Reading a binder interface one edit at a time: designs against a DUF4160 domain protein

The target is a bacterial DUF4160 domain-containing protein, possibly a single domain of it. Both the structures and the outcomes below are computed, not measured: they are plausible predictions from a structural model that no experiment has verified.

Target sequence: MAFNLKLPSLLAKMRWKVKIRDKERVEDPHFTIIRGTTTWRVGLRDGRFLDSGSWKDMPEDLRTVVQANLGRLRAAWDRMYPHNPVSGGEAGQDD

Starting binder sequence: SIFREKITDKDIEEVLSALKKNKGKKSFEEIVDYQVDYLLEDLLGFSEESSDYKYYWSAFENIDASSLEEKFKYFLSFLLNQ

The binder is a small helical protein of 82 residues, and its second helix supplies most of the interface. The surface it faces is rich in positive charge: K17, K19, R21, K23 and R41 of the target lie among threonines T32, T37 and T39. Binder D33 forms salt bridges with target R21 and K23, D37 and E41 each reach K17 and K19, and D42 reaches K17. Between these acids, binder Y34 lies against R21, T32, I34 and T39 and hydrogen-bonds to T32, while Y38 rests on G36 and T37. The side chain of Q35 hydrogen-bonds to the backbone of T37. At the edges, binder E30 lies against R21, A18 on the first helix touches T37, K26 hydrogen-bonds to T39, and E48, in a loop, pairs with K19 and hydrogen-bonds to N4. Each candidate below edits the best design so far, called the parent.

The first candidate changes two neighbors on the second helix. Engagement of the target by the variant with Y to N at position 38 and D to Y at position 42 is predicted to wane severely, so the parent stays. Y38 had covered target G36 and T37, and D42 had paired with K17. The model settles on no reliable placement for the new side chains. One likely factor is the lost negative charge opposite K17.

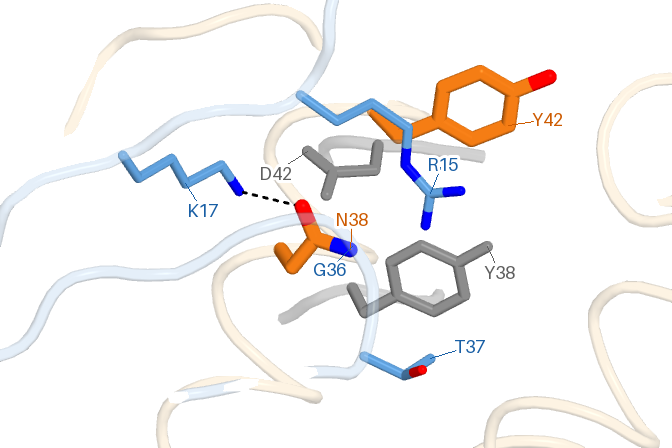
Y to N at position 38 and D to Y at position 42, near target R15, K17, G36 and T37, with the old side chains gray, the new ones orange and the target's residues blue. Each close-up shows one of several predicted models, with close polar atoms joined by dashes; the text goes by what most predictions agree on, which may be fewer bonds.

With Y to F at position 38, E to D at position 41 and E to K at position 48 in place, the target is predicted to be engaged far worse than by the parent, which is kept. E41 had bridged target K17 and K19, and E48 had held K19 and N4. Again the new pose is unreliable. K48 would put a positive charge near K19, which may repel it, though the three edits cannot be separated.

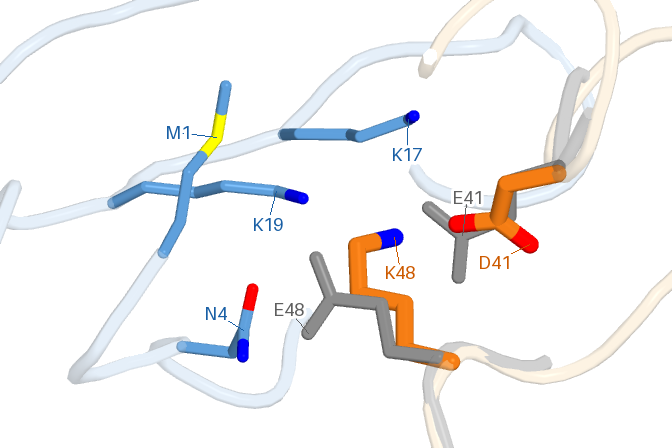
E to K at position 48 and E to D at position 41, laid onto the earlier design's pose, near target M1, N4, K17 and K19.

The variant with A to W at position 18 and E to A at position 30 is predicted to bind the target about as well as the parent, and neither edit is carried forward. W18 touches target T37 and T38 and hydrogen-bonds to the backbone of T37, where A18 only touched T37. A30 still rests on R21. Elsewhere, E61 on the third helix gains a salt bridge with K23, while K26 loses its hydrogen bond to T39. The contacts do not show why these changes leave the balance level.

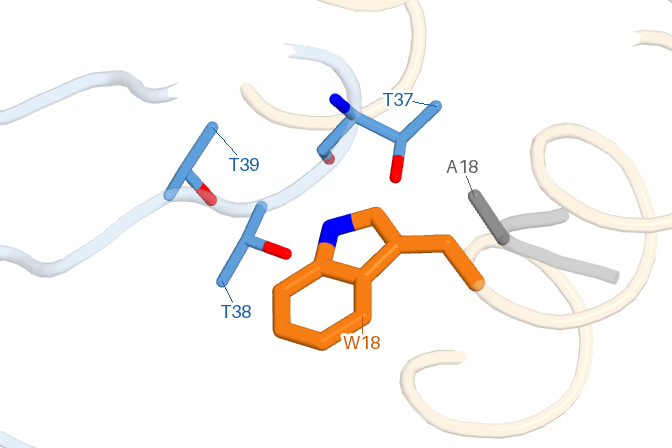
A to W at position 18, near target T37, T38 and T39.

Engagement of the target by the variant with D to N at position 37, Y to Q at position 38 and E to D at position 48 is predicted to fall sharply, and the parent stays. D37 had paired with both K17 and K19 of the target. N37 is similar in size but uncharged, so it cannot form those salt bridges, a plausible contributor to the loss. No dependable pose shows what the new residues do.

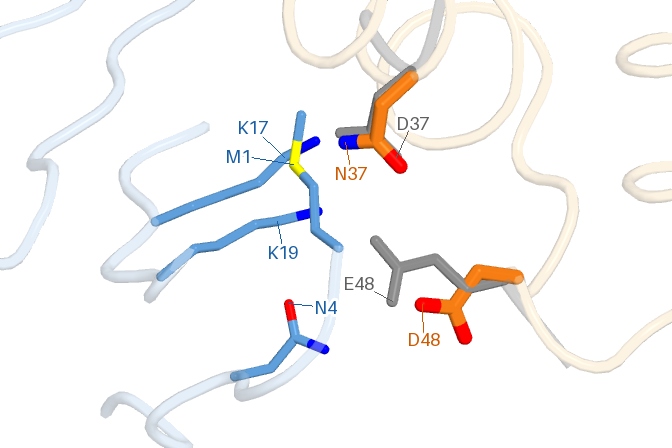
E to D at position 48 and D to N at position 37, laid onto the earlier design's pose, near target M1, N4, K17 and K19.

With V to E at position 15 and A to L at position 18 in place, the target is predicted to be engaged far worse than by the parent, which remains. Both positions are on the first helix, where V15 grazes target T37 and A18 rests on it. The pose is unreliable, and the old contacts are too modest to explain so large a loss. Bulk at position 18 is a doubtful culprit, since W18 was tolerated in an earlier pair.

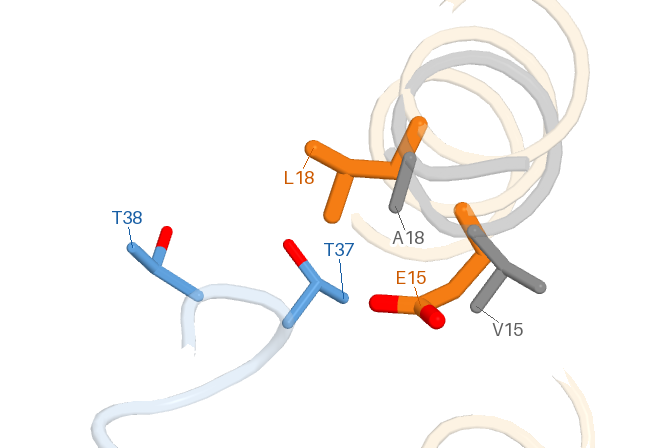
A to L at position 18 and V to E at position 15, laid onto the earlier design's pose, near target T37 and T38.

The variant with Y to L at position 38, E to Y at position 41 and D to L at position 42 is predicted to bind the target far worse, so the parent is retained. The edits replace the tyrosine over G36 and T37 and remove two acids that had faced target K17, one of which also paired with K19. Losing both charges probably hurts, though the model gives no trustworthy view of the replacements.

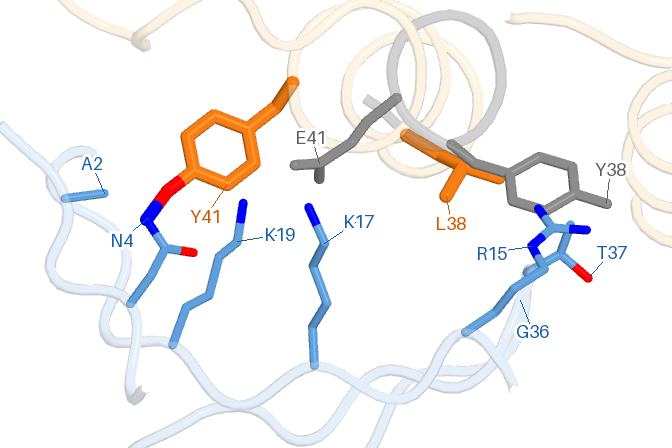
Y to L at position 38 and E to Y at position 41, near target A2, N4, R15, K17, K19, G36 and T37.

Engagement of the target by the variant with D to N at position 11, D to K at position 64 and A to G at position 65 is predicted to improve, and this candidate becomes the parent, carrying all three edits. Position 11 is on the first helix, and 64 and 65 are in a loop. None of them holds a lasting contact with the target before or after, so the contacts do not explain the gain.

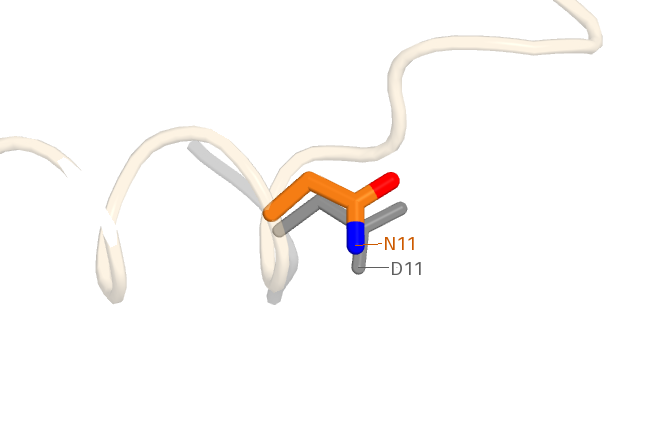
D to N at position 11, with no target residue close enough to be drawn.

With E to D at position 30 and N to S at position 62 in place, the target is predicted to be engaged better than by the parent, and both edits are carried forward. D30 still lies against target R21 and now forms salt bridges with R21 and R41, which may account for the gain even though the target's acidic E24 and E27 are close by. K26 loses its hydrogen bond to T39. Position 62, on the third helix, has no lasting contact with the target either way.

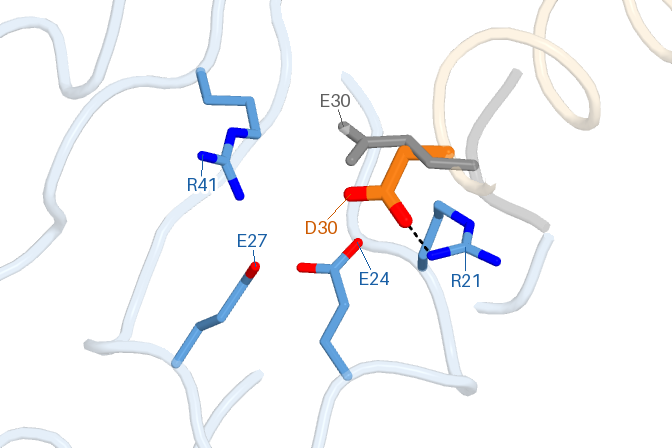
E to D at position 30, near target R21, E24, E27 and R41.

The variant with D to Y at position 30 and E to A at position 61 is predicted to bind the target worse, so the parent keeps D30 and E61. Y30 lies against target R41 and D51 and hydrogen-bonds to both, but the salt bridges of D30 are gone. So are those from D33 to K23 and from D37 to K17. A61 also gives up a light touch on K23. The new contacts probably do not repay the lost charge pairing.

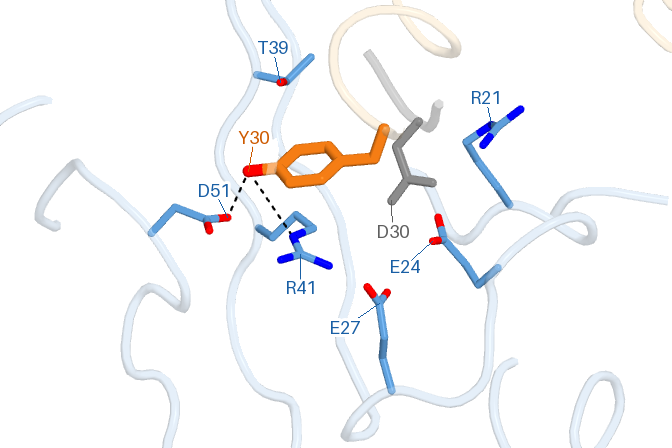
D to Y at position 30, near target R21, E24, E27, T39, R41 and D51.

Engagement of the target by the variant with V to I at position 15, A to E at position 18 and E to R at position 41 is predicted to drop steeply, leaving the parent in place. V15 and A18 had only light contact with target T37, whereas E41 bridged K17 and K19. R41 on the binder would set a positive charge beside those two lysines, a likely source of repulsion, although the pose is uncertain.

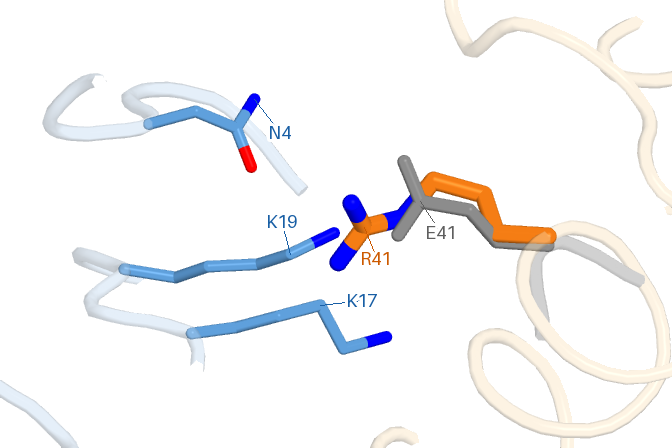
E to R at position 41, laid onto the earlier design's pose, near target N4, K17 and K19.

With D to E at position 30 and Y to W at position 34 in place, the target is predicted to be engaged better than by the parent, and both edits are carried forward, which returns position 30 to its starting residue. E30 touches target R21 and R41, hydrogen-bonds to T32 and still has E24 nearby, but the salt bridges of D30 are gone. W34 keeps R21, T32, I34 and T39, and exchanges M1 for K19. Its larger aromatic surface may help, though the pair is not separated.

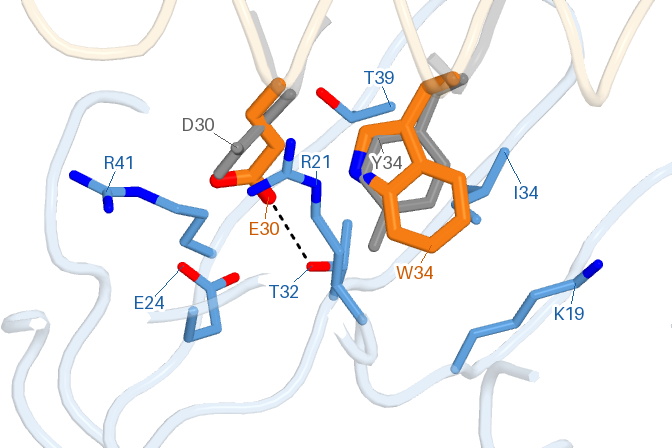
Y to W at position 34 and D to E at position 30, near target K19, R21, E24, T32, I34, T39 and R41.

The variant with D to N at position 37 and D to M at position 42 is predicted to bind the target far worse, and the parent stays. Both edits replace an acid with an uncharged side chain, where D37 had paired with target K17 and K19 and D42 with K17. The lost charge pairing is the simplest explanation, although the new pose cannot be relied on.

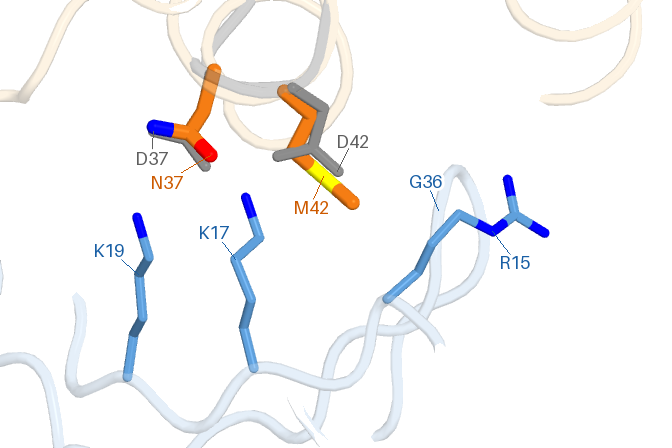
D to M at position 42 and D to N at position 37, laid onto the earlier design's pose, near target R15, K17, K19 and G36.

Engagement of the target by the variant with E to T at position 14, D to A at position 42 and E to D at position 61 is predicted to weaken greatly, so the parent is unchanged. Here the pose is clear. T14 settles against target T37, and D61 keeps the salt bridge that E61 made with K23. A42, however, has no lasting contact in place of the salt bridge to K17, and that loss may weigh most.

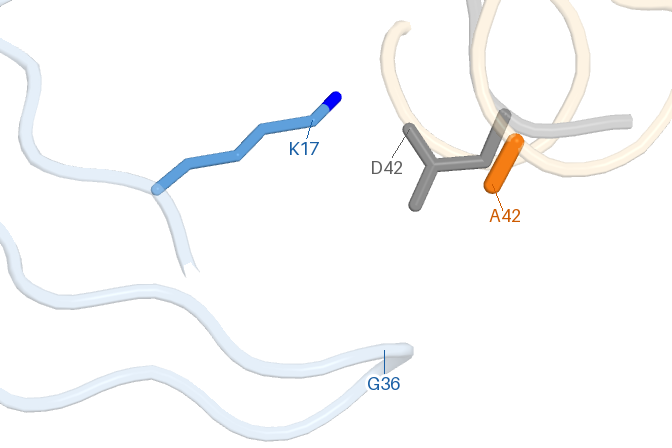
D to A at position 42, near target K17 and G36.

With E to I at position 14 and K to I at position 54 in place, the target is predicted to be engaged about as well as by the parent, and neither edit is kept. I14 lies against target T37 and I54, on the third helix, against M1, where the old side chains made only slight contact. W34 also reaches A2. Why this added contact brings no predicted gain is not evident from the interface.

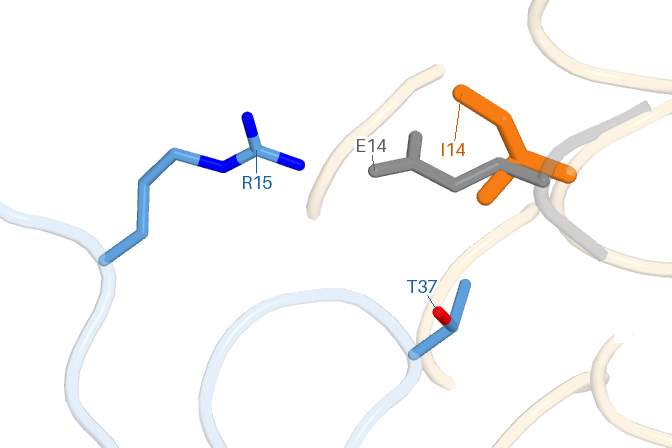
E to I at position 14, near target R15 and T37.

The variant with V to F at position 15 and Y to F at position 38 is predicted to bind the target worse, and the parent is retained. F15 presses on target T37, and F38 keeps the contacts of Y38 with G36 and T37. But Q35 loses both its hydrogen bond to the backbone of T37 and its contact with that residue, which may outweigh what F15 adds.

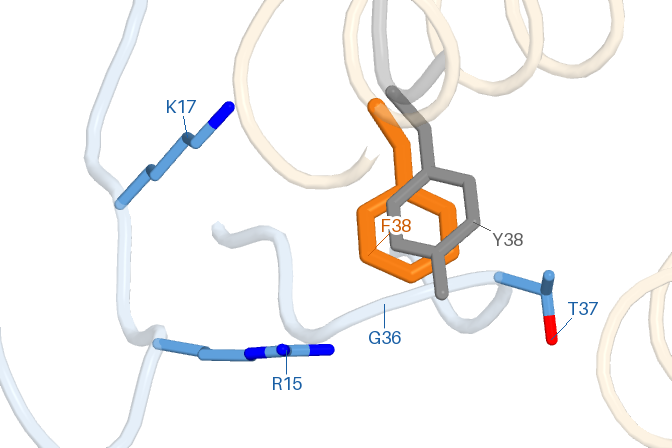
Y to F at position 38, near target R15, K17, G36 and T37.

Engagement of the target by the variant with Y to W at position 38 and E to K at position 48 is predicted to collapse, and the parent stays. E48 had touched target M1, hydrogen-bonded to N4 and paired with K19. Reversing its charge beside K19 probably contributes, but W38 may also matter, and no reliable pose separates them.

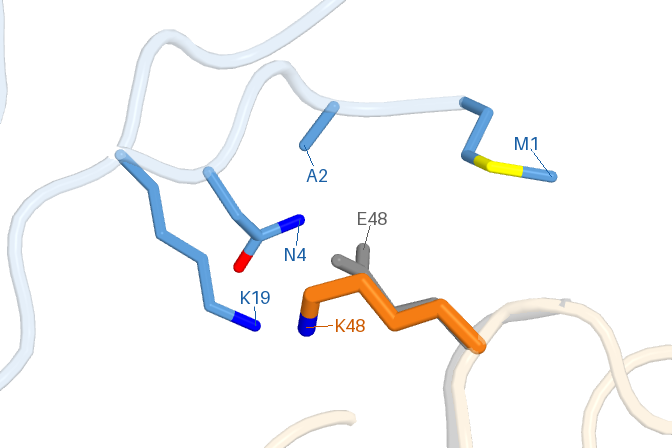
E to K at position 48, laid onto the earlier design's pose, near target M1, A2, N4 and K19.

With E to W at position 30, Q to H at position 35 and D to Y at position 37 in place, the target is predicted to be engaged far worse than by the parent, which is kept. The edits replace E30 beside target R21 and R41, Q35 at the backbone of T37, and D37 between K17 and K19. Two negative charges disappear from a positive surface, a likely cost, though the model does not place the new side chains with confidence.

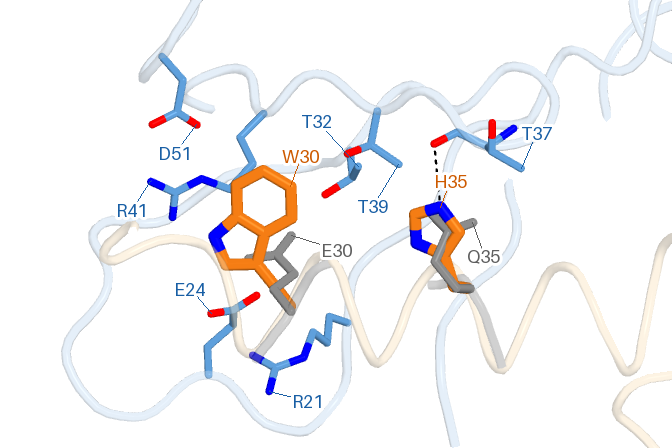
E to W at position 30 and Q to H at position 35, near target R21, E24, T32, T37, T39, R41 and D51.

The overall best is therefore the parent that combines N11, W34, S62, K64 and G65 with the starting residues everywhere else. It is predicted to bind far better than the starting design.

Final binder sequence: SIFREKITDKNIEEVLSALKKNKGKKSFEEIVDWQVDYLLEDLLGFSEESSDYKYYWSAFESIKGSSLEEKFKYFLSFLLNQ

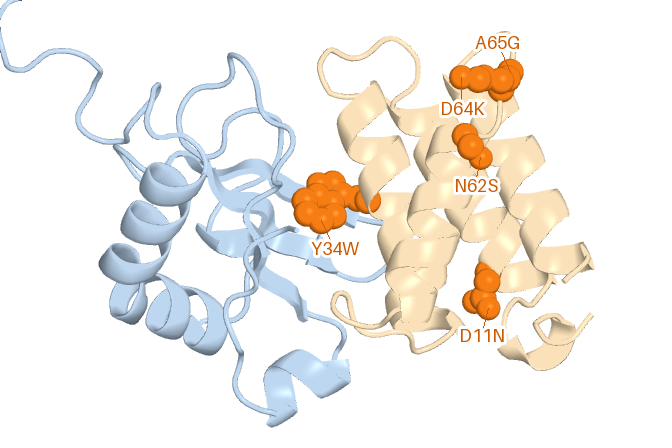
The whole final complex, with the target pale blue, the binder pale orange and the side chains that differ from the start as orange spheres.

What this target wants, as far as the predictions show, is a second helix that presents acids to its lysines and arginines. They favor keeping D37, E41 and D42 opposite K17 and K19, and E48 beside K19 and N4. Every candidate that changes one of these is predicted to be far worse. That includes E to D at positions 41 and 48, so charge alone may not be enough, but every such candidate carries other edits too, and no single position is proven decisive. D33, which pairs with R21 and K23, is never edited and is best left alone.

Between the acids, the predictions favor a broad aromatic at position 34, with W34 part of a predicted gain, and tyrosine at 38, where N, F, Q, L and W all appear only in losing combinations. Q35 is worth keeping for its hold on T37. Position 30 is more forgiving: D and E both appear in improved designs and A in a neutral one, while Y and W appear in losing ones. E61 is a sensible partner for K23.

On the first helix, extra bulk near T37 brings no predicted gain, and every change at position 15 comes in a losing combination. The main things to avoid are neutral or positive side chains facing the lysines. Edits away from the interface deserve a trial as well, since N11, K64 and G65 together give a predicted improvement that the contacts cannot explain.